# Designing an antibody Fv against YpeA

The site on the *Escherichia coli* acetyltransferase YpeA poses a problem of mixed chemistry. Its helices display a phenylalanine and a methionine among glutamates and polar amides, with basic residues nearby. Covering nonpolar groups is generally favorable, but it can strip water from their polar neighbors, which then need new partners.

Target sequence: MEIRVFRQEDFEEVITLWERCDLLRPWNDPEMDIERKMNHDVSLFLVAEVNGDVVGTVMGGYDGHRGSAYYLGVHPEFRGRGIANALLNRLEKKLIARGCPKIQINVPEDNDMVLGMYERLGYEHADVLSLGKRLIEDEEY

Starting Fv: VH: QVQLVQSGAEVKKPGASVKVSCKAFGYIFIDSLIHWVRQAPGQGLEWVGWIEPENGDTNYAQKFQGRVTMTRDTSISTAYMELSRLRSDDTAVYYCARQYGGWGAMDIWGQGTMVTVSS VL: DIQMTQSPSSVSASVGDRVTIACRASESIRKFLNWYQQRPGKAPQLLIYAATSLLSGVPSRFSGSGSGTDFTLTINSLQPEDFATYYCQQTKKSPLTFGGGTKLEIK

All structures and binding outcomes here are computed, and none is measured. Binder residues are marked HC (heavy chain) or LC (light chain), and unmarked residues belong to the target. Numbering is sequential along each chain, without an antibody scheme. Each design is built on, and compared with, the best so far, called the reference.

## 1. HC G101→Q / LC K92→G

The bottom line on HC G101→Q / LC K92→G is unchanged predicted binding. HC G101 only grazes target M38 and V42, whereas glutamine rests against N39 and hydrogen-bonds to its backbone. LC K92 gives up its salt bridge to E12, which LC R30 picks up. Gains and losses may cancel, and neither edit is kept.

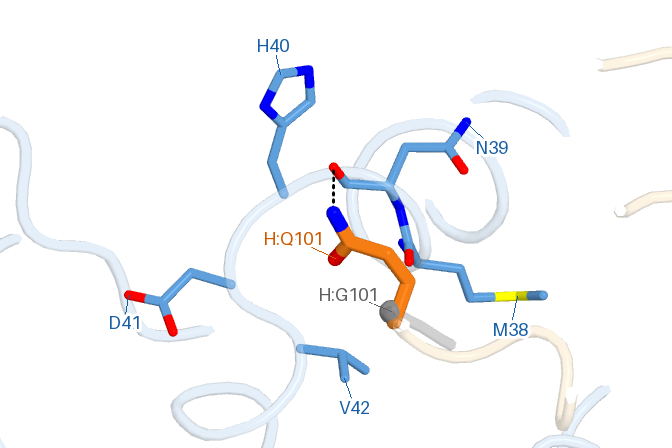
HC G101→Q near target M38 through V42, with the old side chain gray, the new one orange and target residues blue. Each close-up shows one of several predicted models, with close polar atoms joined by dashes; the text goes by what most predictions agree on, which may be fewer bonds.

## 2. HC G101→M / LC S53→N

With HC G101→M / LC S53→N, predicted affinity rises above the reference. The flexible, nonpolar methionine lies against N39 and H40, covering surface that glycine cannot. LC S53 has no lasting contact, but the longer asparagine hydrogen-bonds to N39. LC S94 also gains hydrogen bonds to E9. Either edit could contribute, and both are carried forward.

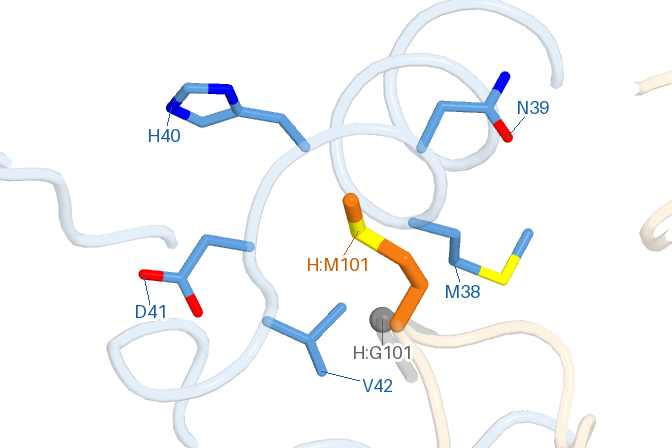
HC G101→M beside target N39, H40 and their neighbors.

## 3. LC R30→Y

After LC R30→Y, binding is expected to stay level. Arginine contacts F11 and forms salt bridges with E12 and E31. Tyrosine keeps the F11 contact and exchanges the bridges for packing and a hydrogen bond at E35. The trade appears even, so arginine stays.

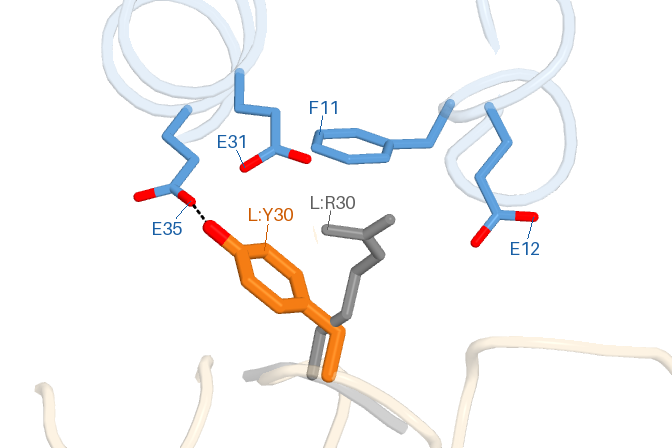
LC R30→Y among target F11, E12, E31 and E35.

## 4. LC F32→L / LC Y49→H

For LC F32→L / LC Y49→H, the prediction is far poorer binding. In the reference, the LC F32 ring sits against Q8, F11 and M38, while framework residue LC Y49 just brushes N39. The variant yields no reliable bound structure, so its contacts are unknown. Losing the broad phenylalanine ring is a plausible cause, but the edits are not tested separately. Both are discarded.

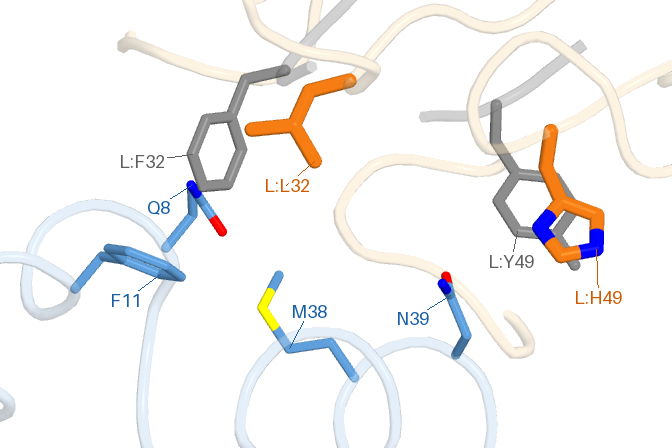
LC F32→L / LC Y49→H with target Q8, F11, M38 and N39.

## 5. LC I29→V / LC N53→S

With LC I29→V / LC N53→S, computed affinity matches the reference. Neither isoleucine nor valine at LC 29 holds a target contact. Returning LC 53 to serine removes the hydrogen bond to N39, which suggests that this bond is dispensable here. The reference stands.

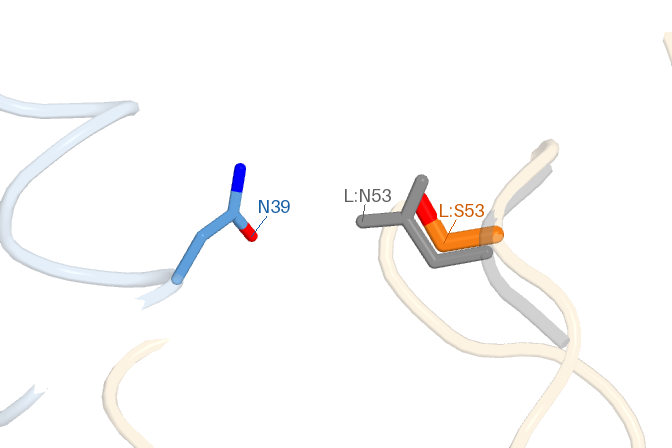
LC N53→S next to target N39.

## 6. HC M101→G

Once HC M101→G is made, binding is expected to remain about the same. Packing against N39 and H40 gives way to glancing contact with M38 and V42. LC Y49 settles against N39, perhaps compensating, although some other LC contacts lapse. Neither edit from design 2 therefore looks essential while the other is present. Methionine is retained.

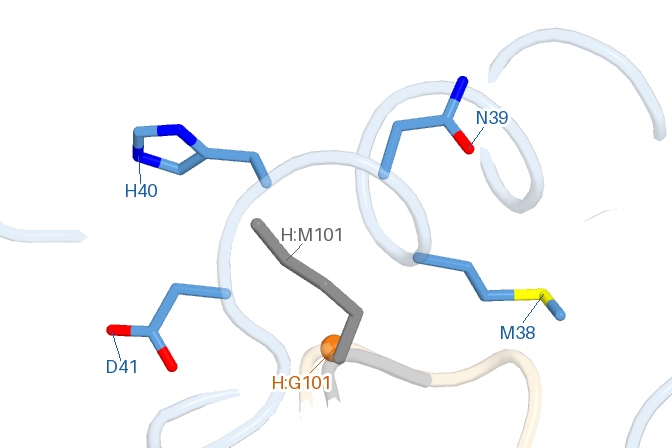
HC M101→G near target M38 through D41.

## 7. LC K92→L

The verdict on LC K92→L is poorer predicted binding. Lysine pairs with E12, whereas leucine only skims E9. In this setting, leucine seems to surrender a charge pair without finding useful packing in return. The edit is dropped.

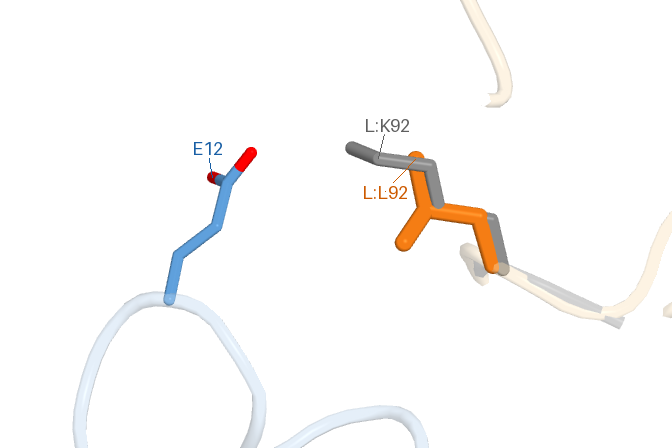
LC K92→L beside target E12.

## 8. LC T91→L / LC L96→S

With LC T91→L / LC L96→S, modelled affinity falls. LC 91 keeps its backbone hydrogen bond to Q8 and adds packing there, while LC 96 loses its faint contact with Q8 and E9. Further contacts form with M38 and E35, so the contacts do not readily explain the decline. Neither edit is kept.

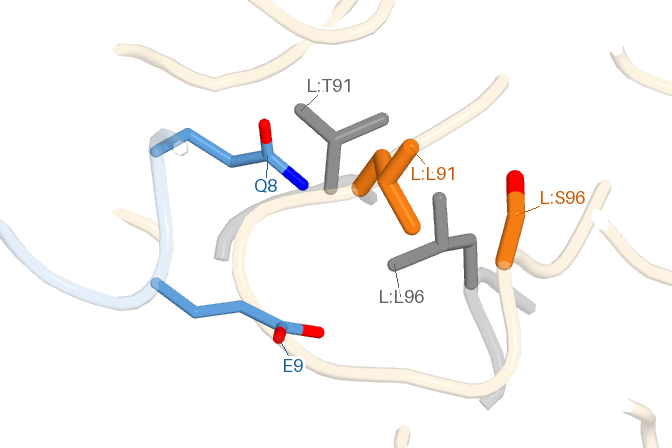
LC T91→L / LC L96→S near target Q8 and E9.

## 9. HC D31→E

After HC D31→E, binding is expected to increase slightly. Both acids form a salt bridge with R98, but glutamate, one methylene longer, also rests against S43. That reach may account for the small gain, and the edit joins the reference.

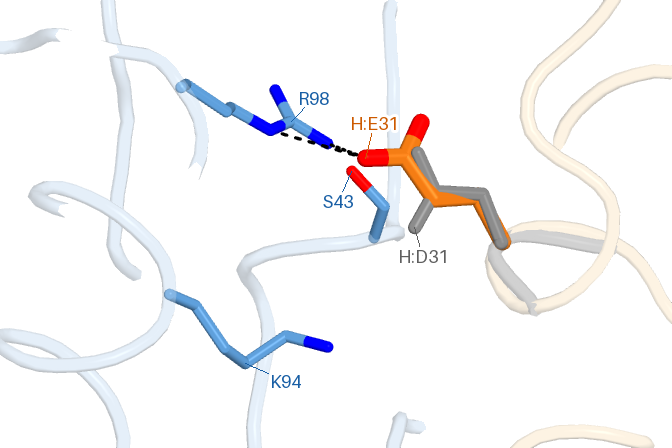
HC D31→E with target S43, K94 and R98.

## 10. LC R30→Y / LC K92→L

The bottom line on LC R30→Y / LC K92→L is improved predicted binding. The old side chains' salt bridges, to E31 and E12 respectively, disappear. Tyrosine lies across F11, E12 and E31 and hydrogen-bonds to E12, and leucine now reaches F11. LC K93 takes over the E12 bridge, while HC W50 and HC N59 gain hydrogen bonds to E9. HC E31 loses its bridge to R98.

On the earlier reference, the tyrosine alone is neutral and the leucine alone unfavorable. Together they may enclose F11 while leaving E12 with polar partners. Both are carried forward.

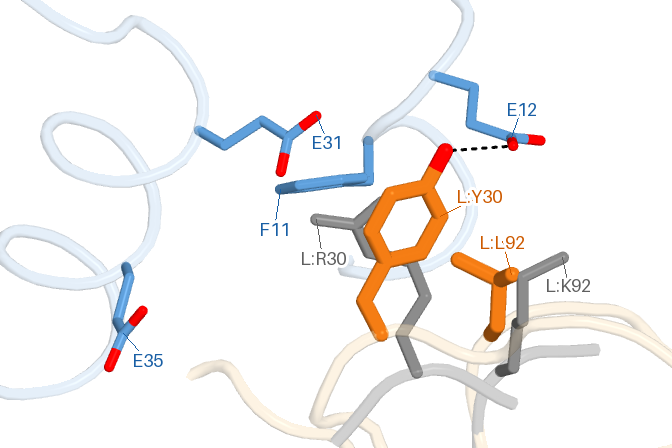
LC R30→Y / LC K92→L around target F11, E12, E31 and E35.

## 11. LC S94→R

With LC S94→R, predicted affinity decreases. Serine hardly meets E9, while arginine lies against it and forms a salt bridge. However, the HC N59 hydrogen bond to E9 and the LC K93 bridge to E12 both vanish. The new pair may displace more than it supplies, and serine stays.

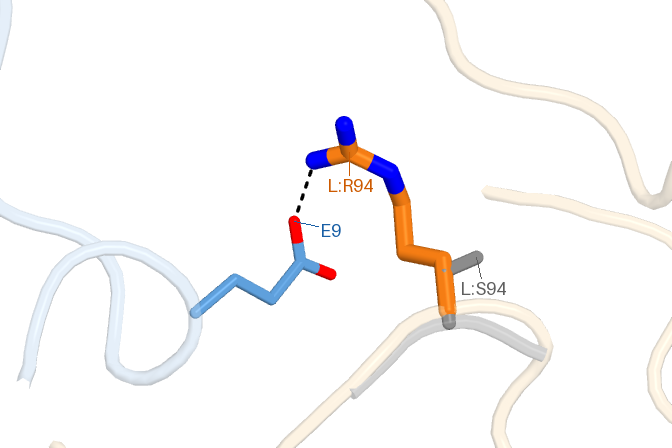
LC S94→R next to target E9.

## 12. HC M101→L / HC W103→Y

Once HC M101→L / HC W103→Y is introduced, binding is expected to weaken. Leucine keeps the N39 contact but misses H40. Tyrosine covers E35, M38 and N39 as tryptophan does, but lacks its hydrogen bond to N39, and LC N53 loses its own bond there too. The decline cannot be assigned to any one loss. Both edits are dropped.

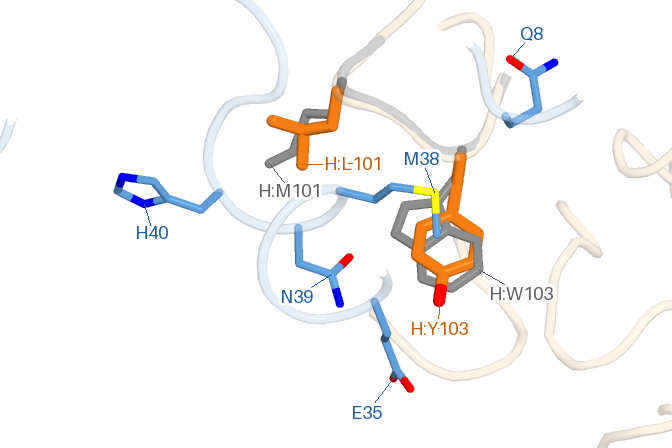
HC M101→L / HC W103→Y with target Q8, E35, M38, N39 and H40.

## 13. HC E52→D / HC M101→G

For HC E52→D / HC M101→G, the prediction is essentially unaffected binding. The shorter acid still bridges to R7, so charge seems to matter more than length at HC 52. Glycine forfeits the N39 and H40 packing, again with no evident cost. The reference is unchanged.

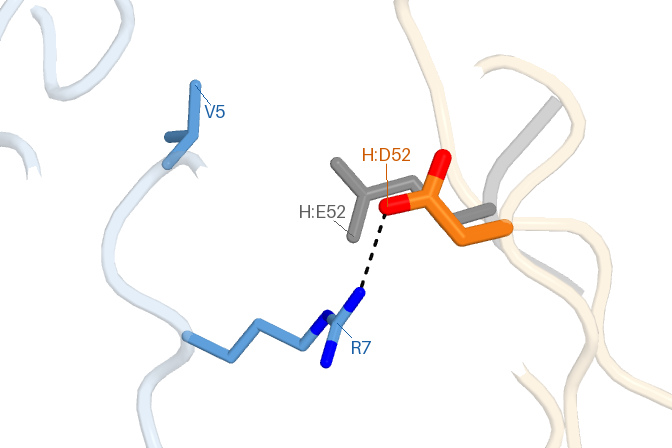
HC E52→D near target V5 and R7.

## 14. HC W103→F / HC G104→S

With HC W103→F / HC G104→S, computed affinity is on a par with the reference. Phenylalanine preserves packing against E35, M38 and N39. Target N39 loses its hydrogen bonds to HC W103 and LC N53 but gains one from LC Y49. Serine turns a marginal Q8 contact into packing and a backbone hydrogen bond. These gains may offset the losses, and neither edit is adopted.

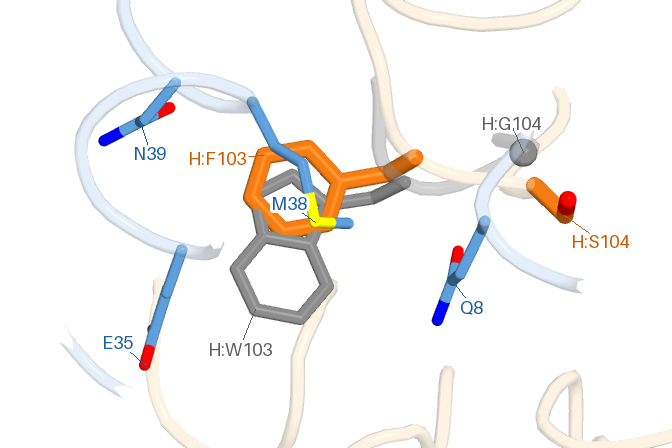
HC W103→F / HC G104→S among target Q8, E35, M38 and N39.

## What YpeA wants from a binder

Design 10 is the best overall and is predicted to bind far better than the start. It carries HC D31→E / HC G101→M / LC R30→Y / LC S53→N / LC K92→L.

Final Fv: VH: QVQLVQSGAEVKKPGASVKVSCKAFGYIFIESLIHWVRQAPGQGLEWVGWIEPENGDTNYAQKFQGRVTMTRDTSISTAYMELSRLRSDDTAVYYCARQYMGWGAMDIWGQGTMVTVSS VL: DIQMTQSPSSVSASVGDRVTIACRASESIYKFLNWYQQRPGKAPQLLIYAATNLLSGVPSRFSGSGSGTDFTLTINSLQPEDFATYYCQQTLKSPLTFGGGTKLEIK

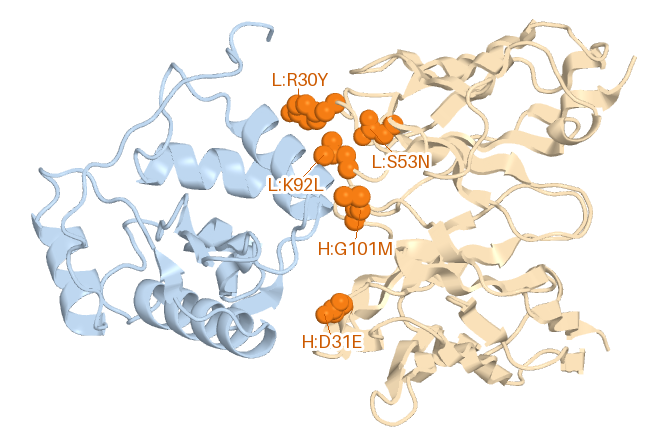
The final complex, with the target pale blue, the binder pale orange and side chains that differ from the start as orange spheres.

The predictions favor aromatic and nonpolar cover for target F11 and M38: LC F32 spanning both, a ring at HC 103 over M38, and LC Y30 together with LC L92 against F11. Backbone hydrogen bonds link HC G102 to M38 and LC T91 to Q8. Near N39, HC M101 and LC N53 are favored as a pair, though either appears replaceable alone.

Around this core, the predictions favor complementary polar groups. Acids at HC 52 and HC 57 face R7, HC E54 faces K94, and LC K31 and LC K93 meet E35 and E12. HC W50 and HC N59 offer E9 neutral hydrogen-bond donors.

They disfavor LC L92 without the partnering tyrosine, arginine at LC 94, LC T91→L / LC L96→S, HC M101→L / HC W103→Y and, most strongly, LC F32→L / LC Y49→H.